Fitting an antibody to an integron cassette protein

This site on a bacterial integron cassette protein poses a mixed chemical problem. Nonpolar side chains from a loop and helix lie near strands carrying a row of aspartates, so a binder has to cover greasy surface while compensating charged groups for the water it displaces. The binder here is an antibody Fv. All structures and binding effects below are computed predictions, not measurements.

Target sequence: MTLLTRGENTSIAEVTGISAIGLWLVAADREYFVPFADYPDFLQATVAQIYRVENPSPTQLYWPDLDVDIDLNALQEPERFPLVFQR

Starting design: VH: QVQLVQSGAEVKKPGASVKVSCKASGYTFTDHLINWMRQAPGQGLEWMGWIILLYGLTTYADKFQGRVTFTLDTSISTAYMELSRLRSDDTAVYYCARQGFKGPGSHRAFDIWGQGTLVTVSS VL: DVVMTQSPLSLPVTLGQPASISCRSSQSLLTYTGKTYLHWYLQKPGQSPQLLIYLASKRFSGVPDRFSGSGSGTDFTLKISRVEAEDVGVYYCMQSKFLPLTFGQGTKLEIK

Backbone model:
């Protein structure tokens, strides 16, 4: 990945889908799945809150409206989760 | 008064199953998670997993995956842990513990623990 | 799995003297926002564990101020400024940043 920076917030992450069992996101050119069973903080969140994610370092994600920190290295490989209903 | 009260001690044979109950009182049951731990005699604490009480979602530590099941009955504010295909090294005190579940973030610390349930597996 | 290593495993202490327990994690427990997902529990003889310190340094409600926690990243310390008889038991650190949640082996504090 070619990173384009201006000296601040150089990493880009994006929630790409929300399902009944978790959320999909892209960070550092990789796709990840965040199960709600492992991160229950999202279960009562609004869609706007879930989509508002920051990527302050290559391995760290932060949801400022939820105060949730996720280490990408702690997530299971996305291939273990079915892609069904990824709409 | 906030408390978790567990079912009484059990003696089992190898290959059997055990189901431990954890009844909550004094707080809103579904606003929290219940964690399950065990402690073999003279040993330290080992996390087995948790259940998110509002939704019934479970996470099991890999070591117990396939042998443990967490369930709940919200009508009586009670969580259950069932461990199957018991072995002698499953002899331990089993604890339930409460974990906060609130808007942005959580402590992920356990503030209230049950009194423990001794499960003895003897061959 | 994140390995939590406590030192010492056995800690005999004279009443009224300070005590210090070390806990080290195999991975950093610090988050971007400055939270540190490290907690301390005391299991008194014949009792279930009770929470003492959460988020590395915050005393839980009702815990005497002679207990304090400190540390950053991977190295953490629980201190008791003046040990009392009621402090006897086994102290455990626990990390909650990574699943599975993991405990240290425990430190048994005894009055000598």

Numbering runs sequentially along each chain. Antibody residues are marked heavy or light, and all others belong to the target. Each mutant is made from, and compared with, the best design so far, called the template.

In the heavy I52L mutant, the predicted hold on the target is weaker. The CDR-H2 isoleucine nestles against A37, P40 and L43, while the leucine version cannot be placed reliably. The two are isomers, so shape probably matters here.

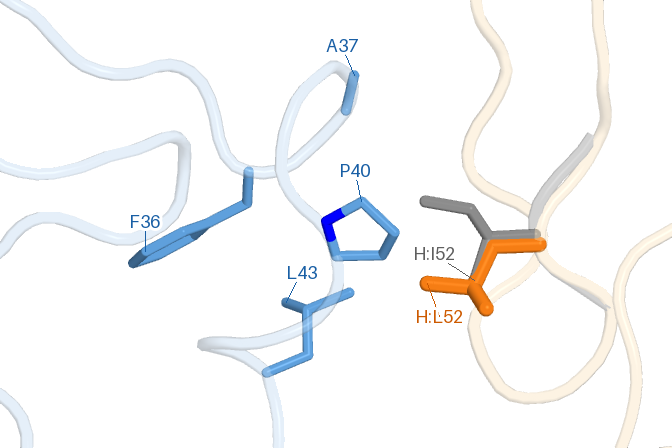
Heavy I52L overlaid on the template's pose, with the old side chain gray, the new one orange and target F36, A37, P40 and L43 blue. The close-ups each come from a single predicted structure, whose polar contacts are dashed; the discussion ignores those that don't recur across predictions.

Heavy P104V is predicted to bind about as strongly as the template. Neither residue keeps steady contact with the target from this CDR-H3 position, which may explain the indifference. Proline stays.

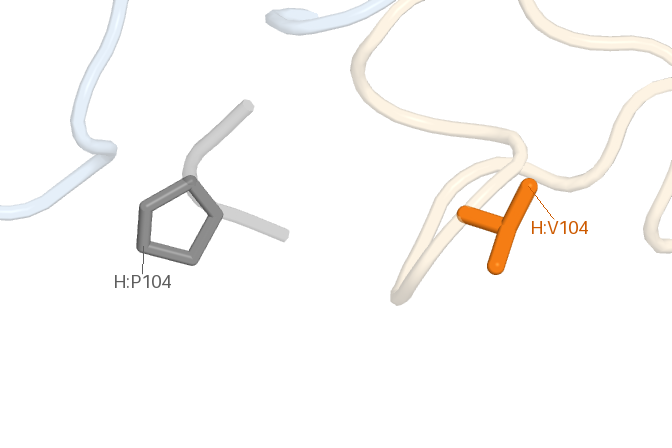
Heavy P104V, with the template overlaid on the new pose and no target residue close enough to draw.

The expected effect of light F98N/L99E is weaker binding. The original CDR-L3 residues rest against A74 and D38 respectively. The mutant's pose is uncertain, but losing an aromatic ring and putting an acid near D38 are both plausible costs.

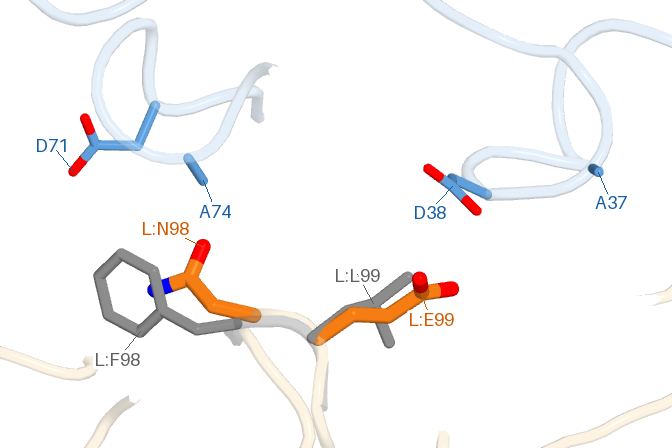
Light F98N/L99E overlaid on the template's pose, with target A37, D38, D71 and A74.

Heavy L57W/F101W makes little difference to predicted binding and is not kept. Heavy W57 covers F36, A37 and L43 as leucine does, while heavy W101 retains P40 and also reaches L43. The patch seems to accommodate larger rings without rewarding them.

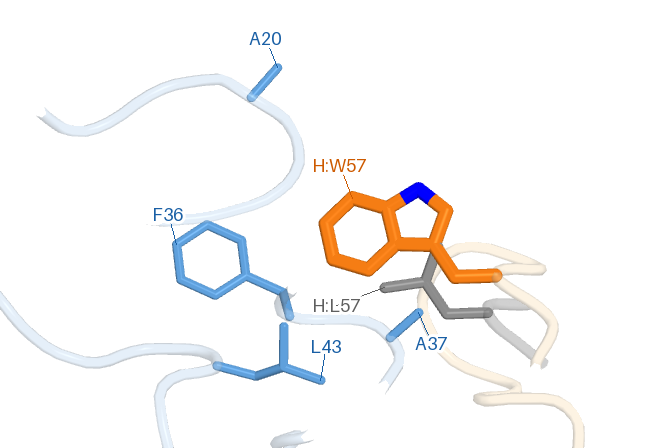
Heavy L57W with target A20, F36, A37 and L43.

With heavy L54H/light F98R, the modelled grip is weaker. The changes replace nonpolar side chains lying against Q44 and A74 respectively. No dependable pose emerges, and neither change can be singled out.

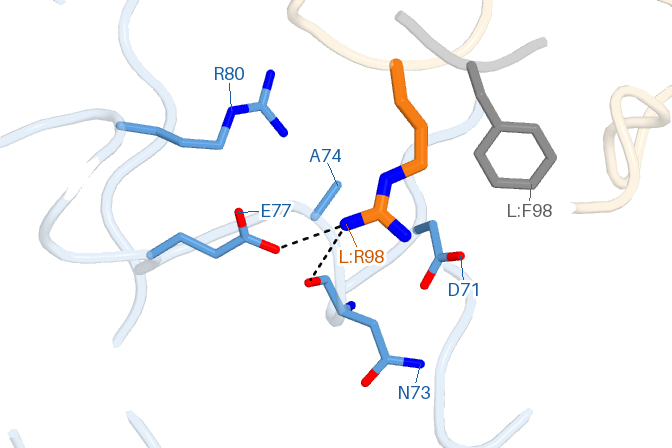
Light F98R with target D71, N73, A74, E77 and R80.

Heavy R108Y/light Y32H is predicted to bind less strongly than the template. Heavy R108 only grazes D38, Y39 and D41, while light Y32 in CDR-L1 leans on P56 and Y62. Losing positive charge or shrinking the ring could hurt, but the mutant's placement is too uncertain to tell.

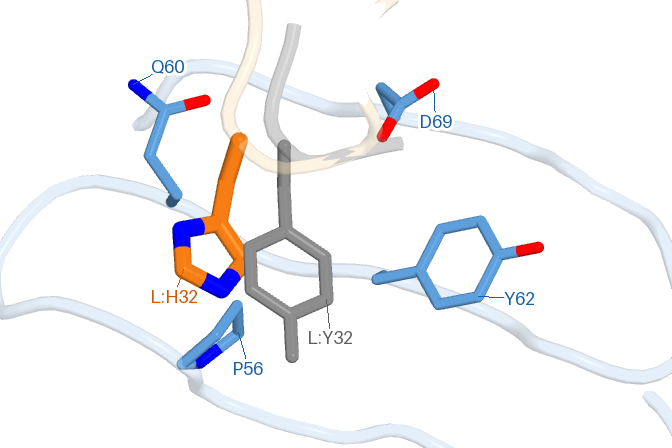
Light Y32H overlaid on the template's pose, with target P56, Q60, Y62 and D69.

The expected effect of heavy Y55P is neither stronger nor weaker binding. Tyrosine touches L43 and hydrogen-bonds to its backbone, whereas proline makes no lasting contact. The contacts do not explain this tolerance. Tyrosine stays.

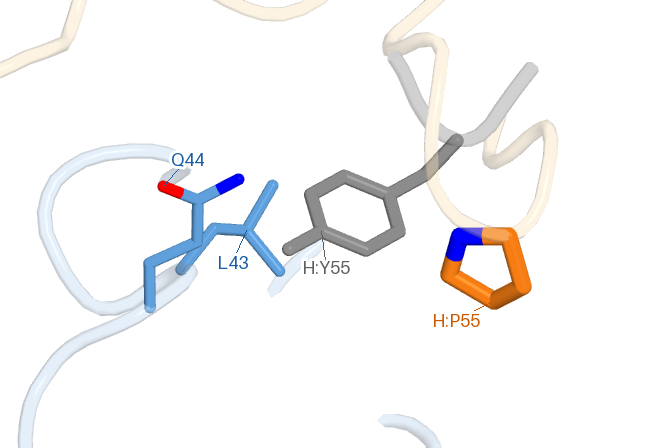
Heavy Y55P with target L43 and Q44.

Heavy L33M/L57H impairs predicted binding. Heavy L33 in CDR-H1 meets P40, and heavy L57 covers F36, A37 and L43. The mutant has no trustworthy pose. Histidine may be too polar for a patch that accepts leucine and tryptophan, though methionine could also be responsible.

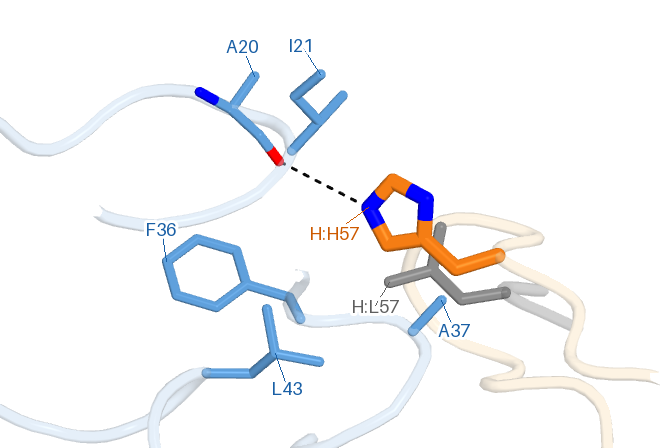
Heavy L57H with target A20, I21, F36, A37 and L43.

In the light T33S mutant, the computed hold is stronger. Serine keeps threonine's contact with Y62 and hydrogen bond to D69, and its backbone now bonds to D69 too. Dropping a methyl group may let CDR-L1 settle more closely around that carboxylate. This becomes the template.

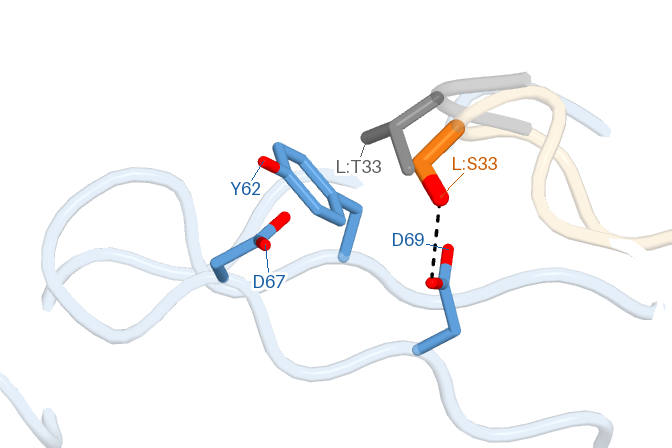
Light T33S with target Y62, D67 and D69.

Heavy I52M/light T31V is predicted to bind less strongly than the new template. Methionine keeps P40 and L43 but loses A37, and heavy L57 slips off L43. Valine still touches D69 but lacks the hydroxyl to bond with it. Either change could account for the decline.

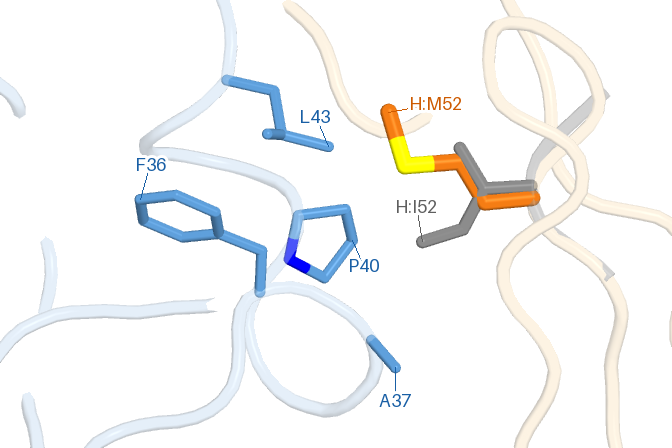
Heavy I52M with target F36, A37, P40 and L43.

The expected result of light Y32F/Y37F, which removes both hydroxyls, is weaker binding. Light F32 still meets P56 and Y62, and its backbone gains a hydrogen bond to D69, while heavy W50 picks up P40. However, light Y37's faint contact with D69 disappears, as does light T31's hydrogen bond to it. The hydroxyls may help organize the polar surroundings of that aspartate.

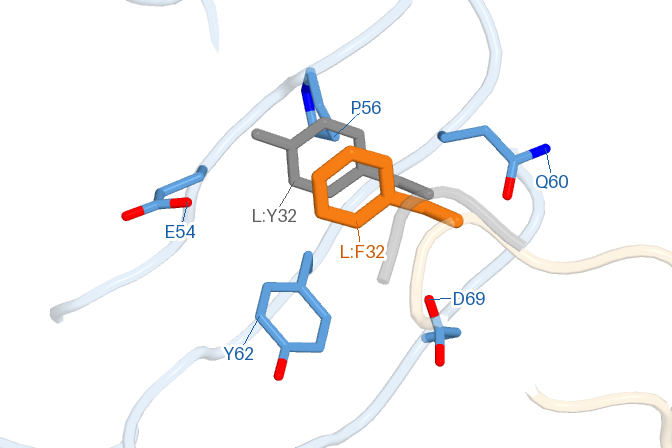
Light Y32F with target E54, P56, Q60, Y62 and D69.

Light K97Y/F98Q improves predicted binding. Tyrosine trades lysine's salt bridge with D71 for packing against D69 and D71. Glutamine keeps the A74 contact and hydrogen-bonds to D71, perhaps replacing lysine as its polar partner. Elsewhere, heavy R108 gains a salt bridge with D41 and light T31 loses its bond to D69. The credit cannot be divided, and both changes carry forward.

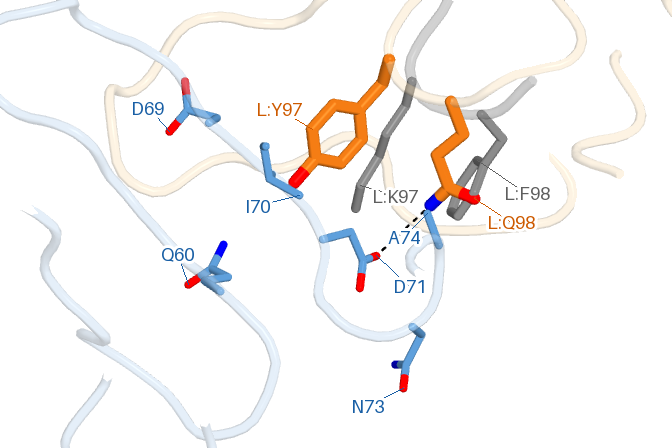
Light K97Y/F98Q with target Q60, D69, I70, D71, N73 and A74.

With heavy Q99S/A109D, the modelled hold is essentially unchanged, so the template stands. Neither CDR-H3 position steadily touches the target before or after. Indirect shifts may cancel out: light L30's backbone bonds to Q60 and light Y37 engages D69, while heavy L54 leaves Q44 and light Y32's backbone releases D69.

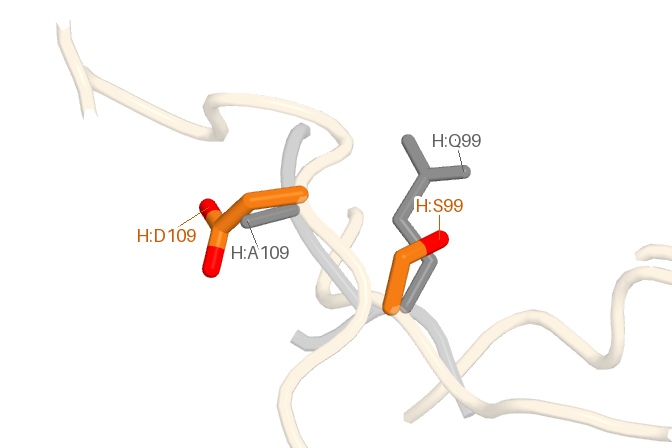
Heavy Q99S/A109D, with no target residue close enough to draw.

Light S33R is predicted to bind far less strongly than the template. Arginine still touches Y62 but loses serine's hydrogen bonds to D69. Light Y32 and light K35 also lose their bonds to D69, and the lysine lets go of D67's backbone. New hydrogen bonds from light Y97 to Q60 and D71 do not compensate. Despite its complementary charge, arginine is probably too bulky here.

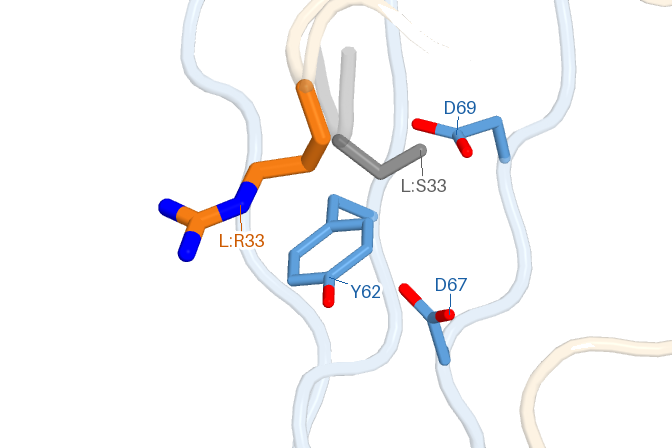
Light S33R with target Y62, D67 and D69.

The expected effect of heavy L54E/light Q98F is stronger binding. Glutamate hydrogen-bonds to Q44, which leucine merely touches. The restored phenylalanine gives up glutamine's bond to D71 and lies against D71 and A74. Heavy K102 also reaches Q44, and light Y97 bonds to D71's backbone. A polar partner for Q44, broader aromatic packing or both could explain the gain. This becomes the template.

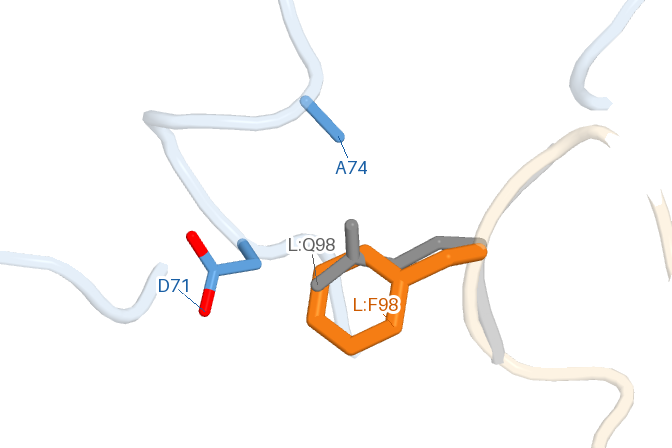
Light Q98F with target D71 and A74.

Light Y32F/Y97R greatly impairs predicted binding. Arginine forms a salt bridge with D69 but abandons tyrosine's packing along D69, I70 and D71 and its bond to D71's backbone. Light F32 adds packing against Q60 and D69 but loses its backbone bond to D69. Light S33 swaps Y62 for D67, heavy W50 replaces heavy L33 against P40, and heavy E54 loses its bond to Q44. The new charge pair seems a poor exchange for this widespread rearrangement.

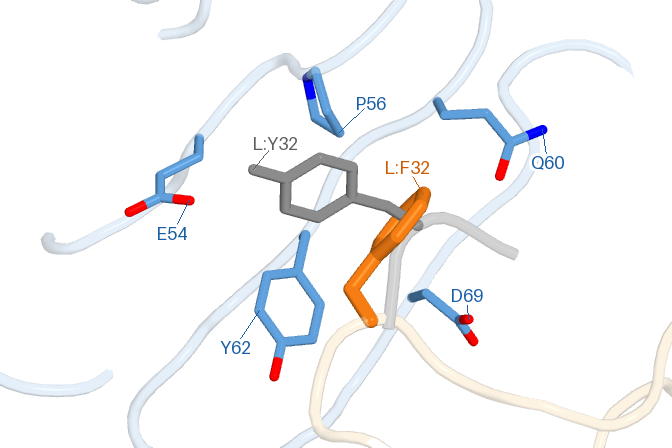
Light Y32F with target E54, P56, Q60, Y62 and D69.

The best design overall is heavy L54E/light T33S/light K97Y, with light F98 back as it started. Its interface is confidently modelled, and it is predicted to bind far better than the starting design.

Final design: VH: QVQLVQSGAEVKKPGASVKVSCKASGYTFTDHLINWMRQAPGQGLEWMGWIILEYGLTTYADKFQGRVTFTLDTSISTAYMELSRLRSDDTAVYYCARQGFKGPGSHRAFDIWGQGTLVTVSS VL: DVVMTQSPLSLPVTLGQPASISCRSSQSLLTYSGKTYLHWYLQKPGQSPQLLIYLASKRFSGVPDRFSGSGSGTDFTLKISRVEAEDVGVYYCMQSYFLPLTFGQGTKLEIK

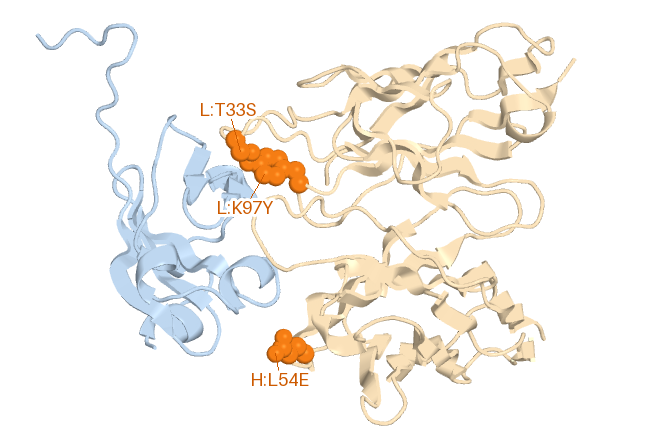
The final complex, with the target pale blue, the binder pale orange and side chains that differ from the start as orange spheres.

Over the target's F36, A37, P40 and L43, the predictions favor nonpolar cover from heavy L33, I52, L57 and F101. Heavy I52 looks particular about shape, while heavy 57 and 101 together tolerate tryptophan. Around that patch, the favored design offers hydrogen bonds: heavy W50 and T59 to A37's backbone, heavy T59 to D38, and heavy E54 to Q44. Heavy R108 pairs with D41.

Along the acidic strand, the predictions favor a small hydroxyl side chain at light 33, with light K35 supplying charge to D67 and D69. Aromatic light Y32, Y97 and F98 cover the surrounding surface, though the evidence for them comes from paired changes. Avoid bulk at light 33, be wary of stripping hydroxyls from CDR-L1, and do not add arginine simply because the target is acidic.